The target is a DUF424 domain-containing protein from Archaea.

Target sequence: MPIRMKVYHRGKETLVAAADADLIGKTFREGKLKIEVGKFYEGDVVTEEAFLDHLKLATIGNFVGKETIDAAKRGGYASDDGVLWIGGVPHAQYVLMIG

Starting nanobody, numbered sequentially along the chain: QVQLVESGGGLVQPGGSLRLSCAASGFKFLRYFMNWVRQPPGKGLEWVSGINNLGDIETYADSVEGRFTIIRDNDKKMVYLQMTSLKTEDTAVYYCAKDKVFRPFGPPPSREFDSEGQGTQVTVSS

Folding the sequences together gives this model.
Amino acid sequence: MPIRMKVYHRGKETLVAAADADLIGKTFREGKLKIEVGKFYEGDVVTEEAFLDHLKLATIGNFVGKETIDAAKRGGYASDDGVLWIGGVPHAQYVLMIG
Amino acid sequence: QVQLVESGGGLVQPGGSLRLSCAASGFKFLRYFMNWVRQPPGKGLEWVSGINNLGDIETYADSVEGRFTIIRDNDKKMVYLQMTSLKTEDTAVYYCAKDKVFRPFGPPPSREFDSEGQGTQVTVSS
């Protein structure tokens, strides 16, 4: 499954938004929760190495999908207890703590 | 200084619409989840809706689902609550609140969430 990644710069924040390519454009719902895997994730196809290299510079990461989150976990940017499942789709977030 | 400033409330008839605004400053907005909570007359705080940092995950209390929409604008550091099909039971002071953690079922009912604003009054009455 290809990983697609887009990088956003907002003030001093560098946000990496990444998702499994086949999830982009879809909306998933479960109970009170809704996730829209929209244009925020429509970036370049990247290797896991390139993805993790960008995460070294990121202050925030938003990750959607099993392949993307597994890659983030291998790099130390996500963990199992930080995954939120919505309609069978996993979501995880990375935030650089200042210290 | 952290500030959350609510506005856009008013008096409206049942079935009407309002859009509330929350202006945020003094903190790293993109790192926080945002919520709307409300306090009906003579009652405690009630969670209304929440949205994650990117705005791609939204949650709603059962009482407002299908009628209210939470929106965030990370460039302008704004949170909105678009309210439609308003009912008399929606009468309350509405506050926005920030949270370091996404809570799919809303923050615990307390004054410990970071809302230092005065809120904005919504009154639904014929």

All structures and binding outcomes here are computed predictions, not measurements.

Problem: Binder Asp56 hydrogen-bonds to and rests against target Tyr41, while its backbone pairs with that of target Glu36. What does changing aspartate 56 to valine do?

Solution: Predicted affinity is far lower, and no reliable pose emerges. Valine's side chain cannot hydrogen-bond to the tyrosine, which probably contributes.

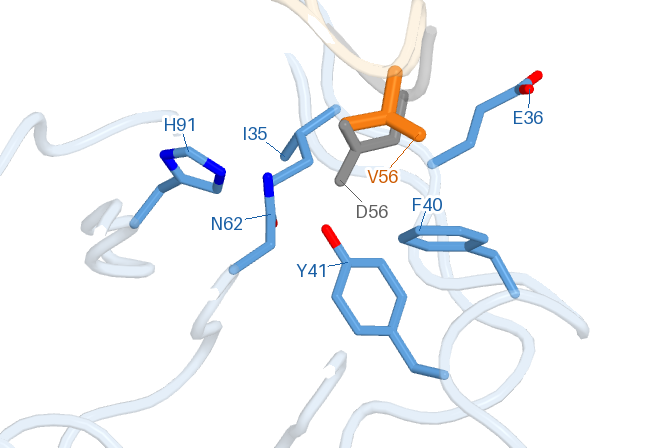
Aspartate 56 to valine, old side chain gray and new orange, with target residues including Glu36 and Tyr41 in blue. Dashes in these pictures mark polar contacts in a single prediction; the description keeps to bonds found in a majority of the models.

Problem: Binder Leu30 touches target Arg10, Glu13, Leu15 and Ile60, and binder Leu54 touches target Leu15, Phe40, Tyr41 and Asn62. What follows from combining leucine 30 to valine, leucine 54 to valine and aspartate 56 to serine?

Solution: Together they are predicted to destabilize the complex greatly, leaving its arrangement uncertain. Shorter side chains may lose packing, but this step cannot separate their effects.

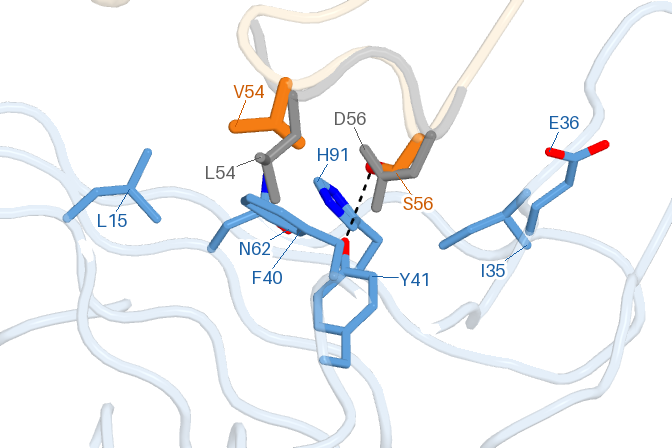
Aspartate 56 to serine and leucine 54 to valine, near target Leu15, Phe40 and Tyr41.

Problem: How does aspartate 56 to methionine fare beside target Tyr41?

Solution: Predicted affinity falls sharply, and the binder cannot be placed with confidence. A flexible, nonpolar chain apparently cannot replace the short carboxylate.

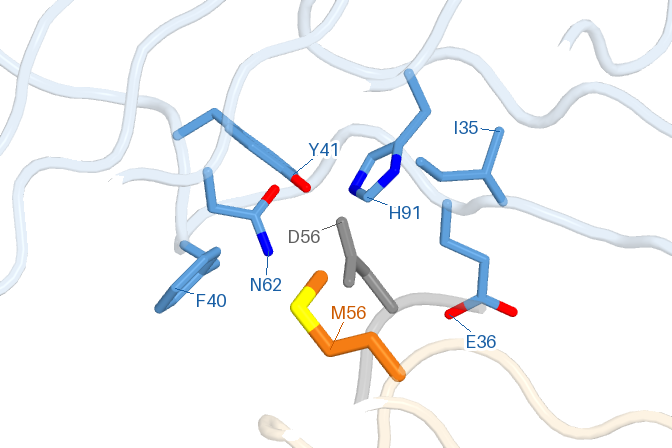
Aspartate 56 to methionine, near target Glu36 and Tyr41.

Problem: Binder Arg31 forms a salt bridge with target Glu13, lies against Glu13, Ile60 and Val95, and hydrogen-bonds to the target backbone at Leu96. What about arginine 31 to asparagine?

Solution: The edit is predicted to destabilize the complex severely, with no dependable pose. Asparagine likely lacks the reach and charge these contacts need.

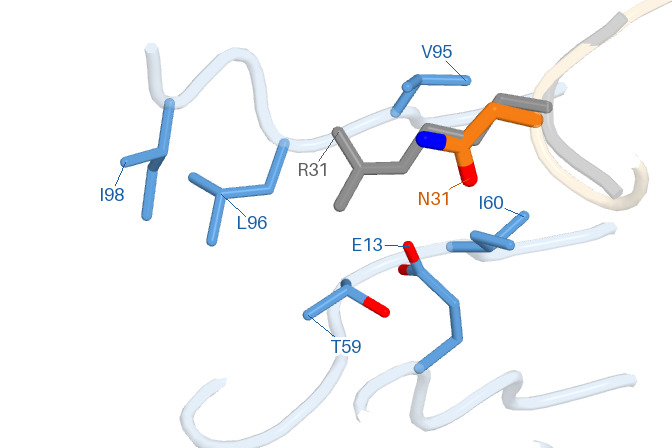
Arginine 31 to asparagine, near target Glu13, Val95 and Leu96.

Problem: Does aspartate 56 to threonine, which offers a hydroxyl, suit the contact with target Tyr41?

Solution: Predicted affinity is much lower, and the binding geometry is unresolved. Polarity alone seems insufficient here.

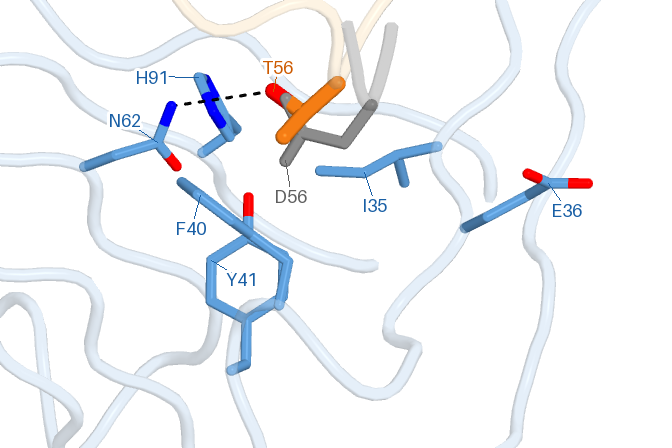
Aspartate 56 to threonine, near target Glu36 and Tyr41.

Problem: Binder Leu30 meets the target's charged Arg10 and Glu13 and nonpolar Leu15 and Ile60. What comes of leucine 30 to aspartate?

Solution: A large destabilization is predicted, without a trustworthy pose. Lost hydrophobic packing and repulsion from Glu13 plausibly outweigh any attraction to Arg10.

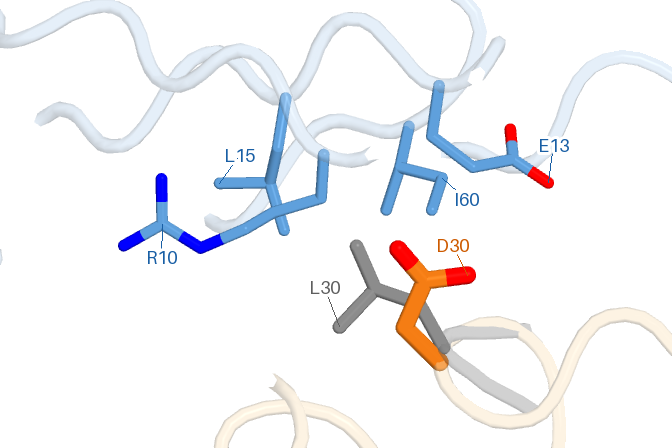
Leucine 30 to aspartate, overlaid on the earlier pose beside target Arg10, Glu13, Leu15 and Ile60.

Problem: Binder Ile57 nestles against target Ile35, Ile86 and His91. What is the effect of isoleucine 57 to threonine?

Solution: Predicted affinity drops steeply, and the binder's placement is uncertain. Threonine keeps the branching but is probably too small and polar for this largely hydrophobic patch.

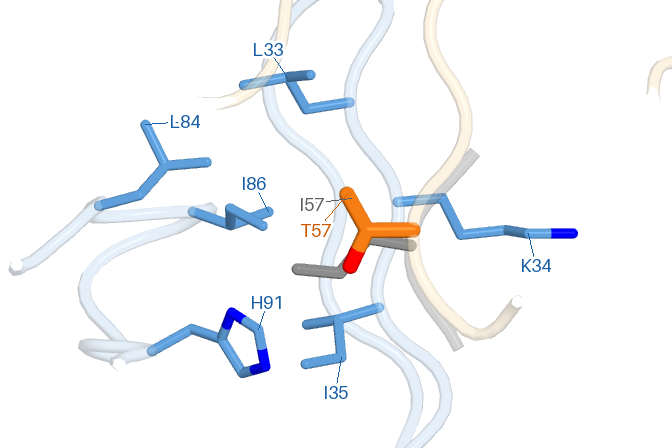
Isoleucine 57 to threonine, near target Ile35, Ile86 and His91.

Problem: Binder Asn53 hydrogen-bonds to target Asn62. How does asparagine 53 to methionine compare?

Solution: Predicted affinity is lower, with no clear pose. Losing the amide's hydrogen bond is a likely cause. The starting design is still the current lead.

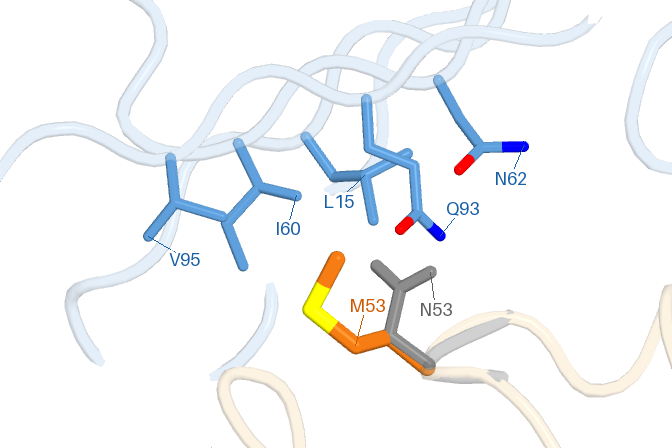
Asparagine 53 to methionine, near target Ile60, Asn62 and Gln93.

Problem: Binder Gly106 has no lasting contact with the target. What does glycine 106 to proline do?

Solution: It is predicted to stabilize the complex and enters the current lead. Proline only grazes target Leu33 and Leu84, so the benefit may come from stiffening the binder's loop.

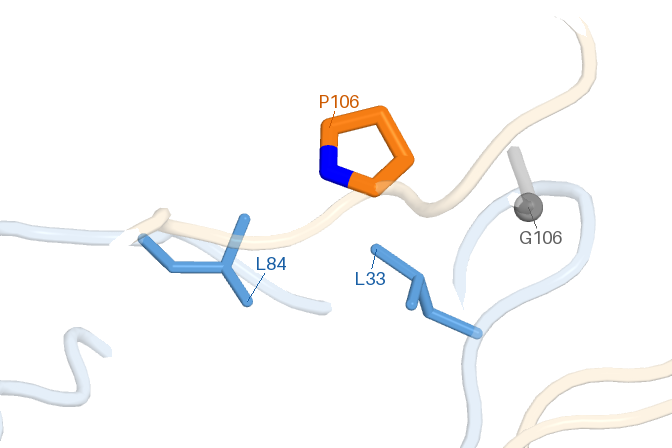
Glycine 106 to proline near target Leu33 and Leu84, with the old binder overlaid on the new pose.

Problem: Binder Leu54 sits against target Leu15, Phe40, Tyr41 and Asn62. Does leucine 54 to isoleucine matter?

Solution: Predicted affinity is lower than the current lead's. Isoleucine keeps these contacts except Leu15, perhaps because its branch lies nearer the backbone. Elsewhere, binder Pro104 gains packing against target Leu33 and Leu84, but binder Asp75 loses its salt bridge to target Arg10, which may also count.

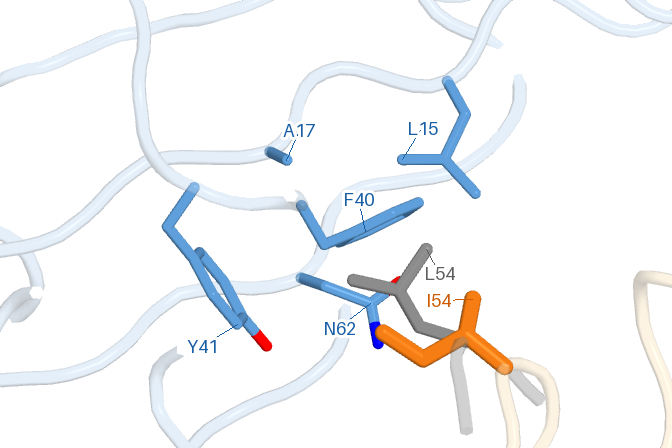
Leucine 54 to isoleucine, near target Leu15, Phe40 and Tyr41.

Problem: In that same site beside target Phe40 and Tyr41, how does leucine 54 to phenylalanine fare?

Solution: It is predicted to destabilize the complex strongly, and no convincing pose remains. The ring may be too bulky for the space.

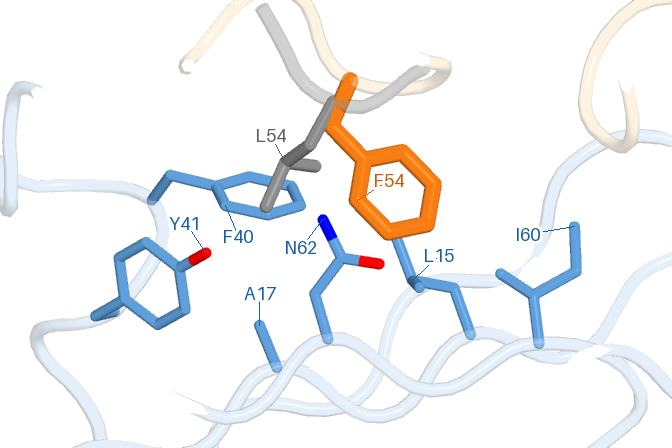
Leucine 54 to phenylalanine, near target Leu15, Phe40 and Tyr41.

Problem: What happens when aspartate 56 to serine, at the hydrogen bond to target Tyr41, is the only edit?

Solution: Predicted affinity is far lower, with the pose in doubt. Alongside valine, methionine and threonine, this suggests that the carboxylate itself matters.

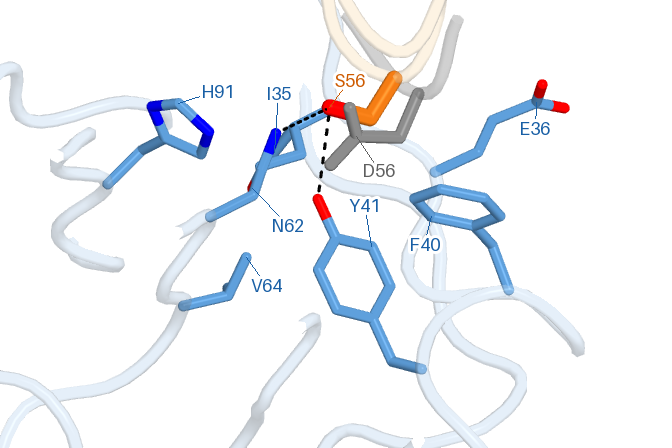
Aspartate 56 to serine, near target Glu36, Tyr41 and His91.

Problem: Binder Ile57 spans target Ile35, Ile86 and His91. What results from isoleucine 57 to alanine?

Solution: The edit is predicted to destabilize the complex. Alanine reaches only Ile35, although binder Asp56 and Glu58 gain packing against target Ile35 and Lys34, respectively. As with threonine, the smaller side chain probably leaves the patch underfilled.

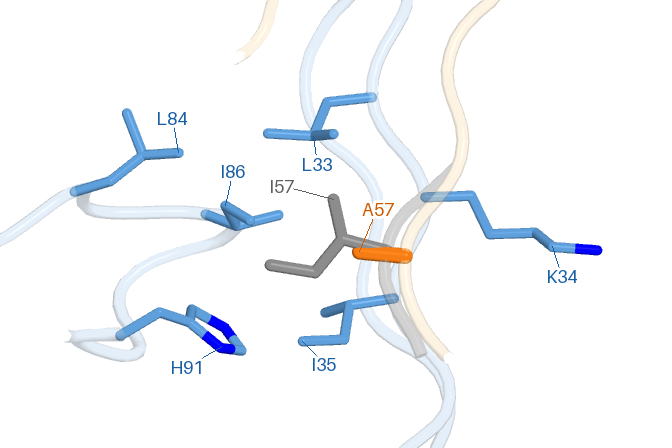
Isoleucine 57 to alanine, near target Ile35, Ile86 and His91.

Problem: In the current lead, Arg31 pairs with target Glu13, touches Ile60 and Val95, and hydrogen-bonds to the target backbone at Leu96 and Gly99. What about arginine 31 to histidine?

Solution: Predicted affinity goes down. Histidine retains the packing and hydrogen-bonds to Glu13, but the salt bridge and backbone bonds disappear. Length and positive charge again appear important.

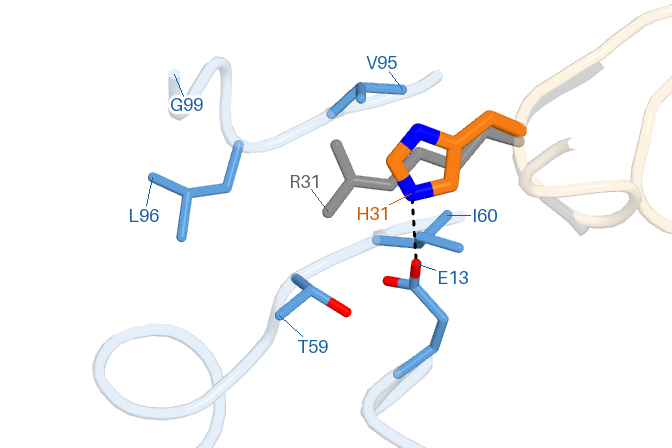
Arginine 31 to histidine, near target Glu13, Leu96 and Gly99.

Problem: Binder Phe102 leans on target Val95 in the current lead. What does phenylalanine 102 to valine change?

Solution: Predicted affinity is about the same, and the edit is not kept. Valine just brushes Val95, suggesting that the ring's contact contributes little.

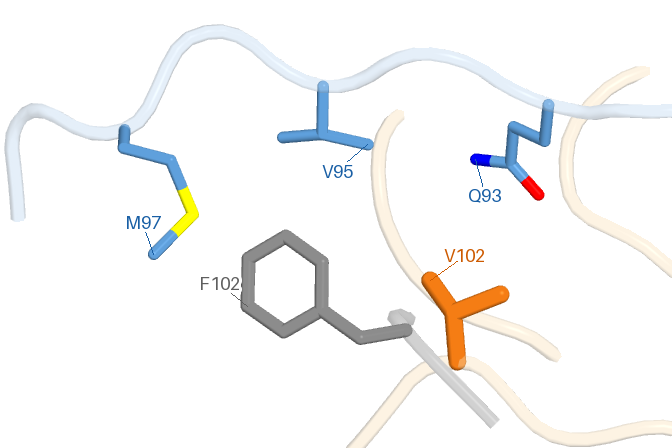
Phenylalanine 102 to valine, near target Gln93, Val95 and Met97.

Problem: Binder Glu58 holds target Lys34 through both a salt bridge and a hydrogen bond between backbones. How does glutamate 58 to threonine fare?

Solution: Predicted affinity is higher, so Thr58 joins Pro106 in the current lead. The salt bridge goes while the backbone bond stays. Threonine favors extended conformations and may steady the pairing with the target's strand.

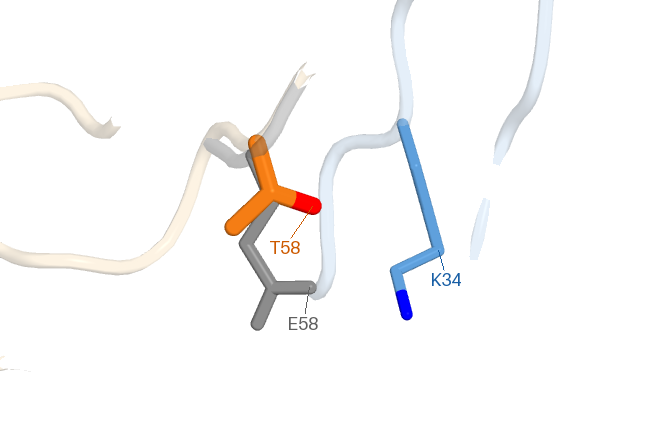
Glutamate 58 to threonine, beside target Lys34.

Problem: Binder Thr59 hydrogen-bonds to the backbone of target Lys32 and contacts target Leu33. What follows from threonine 59 to glycine?

Solution: This edit is predicted to stabilize the complex and is carried forward. Glycine hardly meets either residue, but binder Tyr60 gains a backbone-to-backbone hydrogen bond with target Lys32. Removing the side chain may let the strand pairing extend.

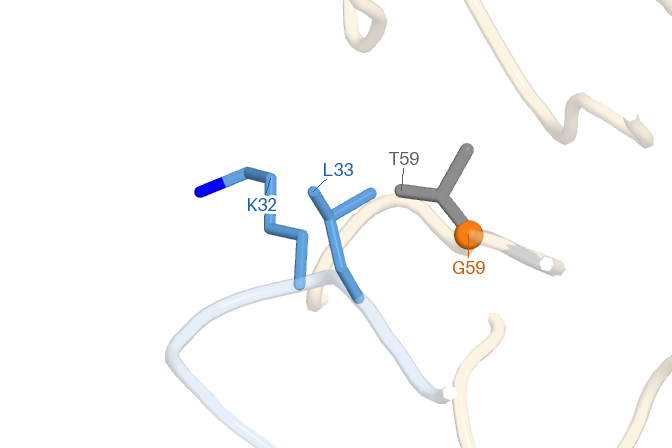
Threonine 59 to glycine, beside target Lys32 and Leu33.

Problem: Binder Pro106 now makes only glancing contact with target Lys32. What is the effect of proline 106 to glutamate?

Solution: Predicted affinity is essentially unchanged, and proline stays. Glutamate finds no steady partner on the target. The earlier gain may therefore reflect replacing flexible glycine more than anything unique to proline.

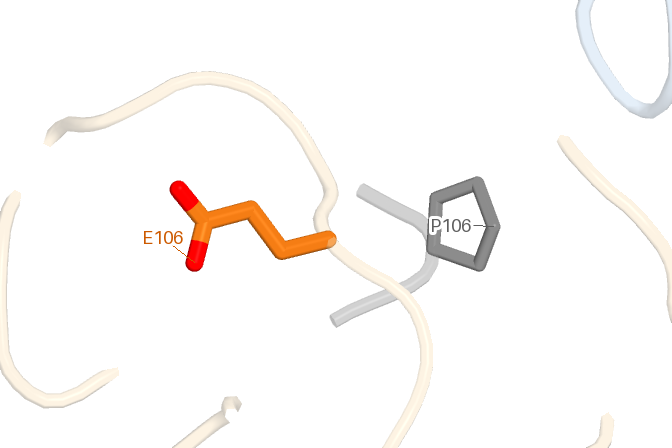
Proline 106 to glutamate, with the old binder overlaid on the new pose and no target residue close enough to draw.

Problem: Binder Leu54 now contacts target Leu15, Phe40 and Asn62, binder Phe102 skims target Gln93, and binder Arg103 has no consistent partner. What comes of combining leucine 54 to isoleucine, phenylalanine 102 to leucine and arginine 103 to glycine?

Solution: Predicted affinity rises, and all three edits enter the current lead. Binder Ile54 rests against target Phe40, Leu102 keeps the faint contact with target Gln93, and Gly103 has no regular contact. Binder Ile57 and Phe105 gain packing against target Leu84, while binder Asp75 loses its salt bridge to target Arg10. The loop bearing Phe105 may settle differently, but no single edit can take the credit, and Ile54 alone lowers predicted affinity in an earlier step.

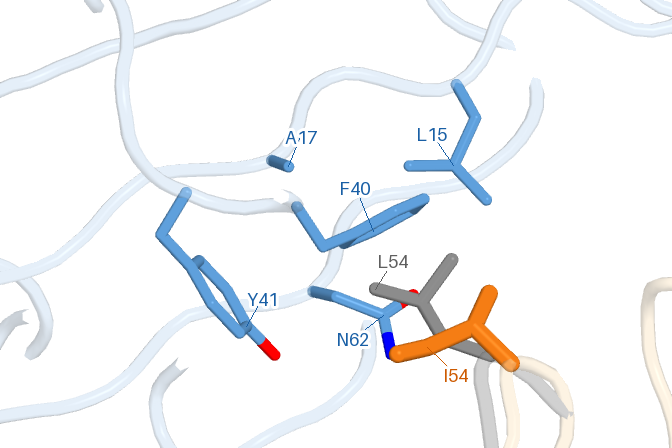
Leucine 54 to isoleucine, near target Leu15, Phe40 and Asn62.

The best design overall carries Ile54, Thr58, Gly59, Leu102, Gly103 and Pro106. Its predicted affinity is far higher than the starting design's, and its interface is modelled with confidence.

Final sequence: QVQLVESGGGLVQPGGSLRLSCAASGFKFLRYFMNWVRQPPGKGLEWVSGINNIGDITGYADSVEGRFTIIRDNDKKMVYLQMTSLKTEDTAVYYCAKDKVLGPFPPPPSREFDSEGQGTQVTVSS

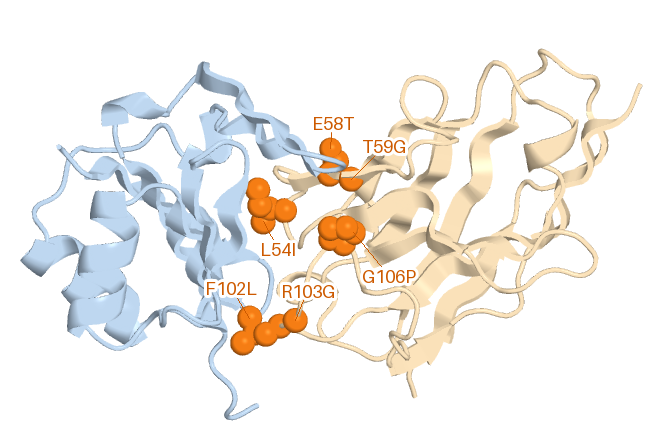
The final complex, with the target pale blue, the binder pale orange and side chains that differ from the start as orange spheres.

The predictions favor a binder that pairs its backbone with the target's, using binder positions 56, 58 and 60 against target Glu36, Lys34 and Lys32. Along this stretch they favor Asp56 for its hydrogen bond to target Tyr41, and a sizeable hydrophobic residue, Ile57, against target Ile35, Leu84, Ile86 and His91. Binder Thr58 and Gly59 seem to support the pairing even though they give up side-chain bonds.

Beyond that stretch, they favor nonpolar Leu30 against target Leu15 and Ile60, long, positive Arg31 reaching target Glu13 and the target's C-terminal backbone, and the amide of Asn53 beside target Asn62. Binder position 54 suits a medium aliphatic side chain against target Phe40: leucine, or isoleucine when accompanied by Leu102 and Gly103. Binder positions 102 and 106 are more tolerant, though proline is preferred to glycine at 106.

The edits to avoid, by these predictions, are those that replace binder Asp56, shorten Arg31 or Ile57, put a negative charge at 30, trade the amide at 53 for a nonpolar chain, or place an aromatic ring at 54.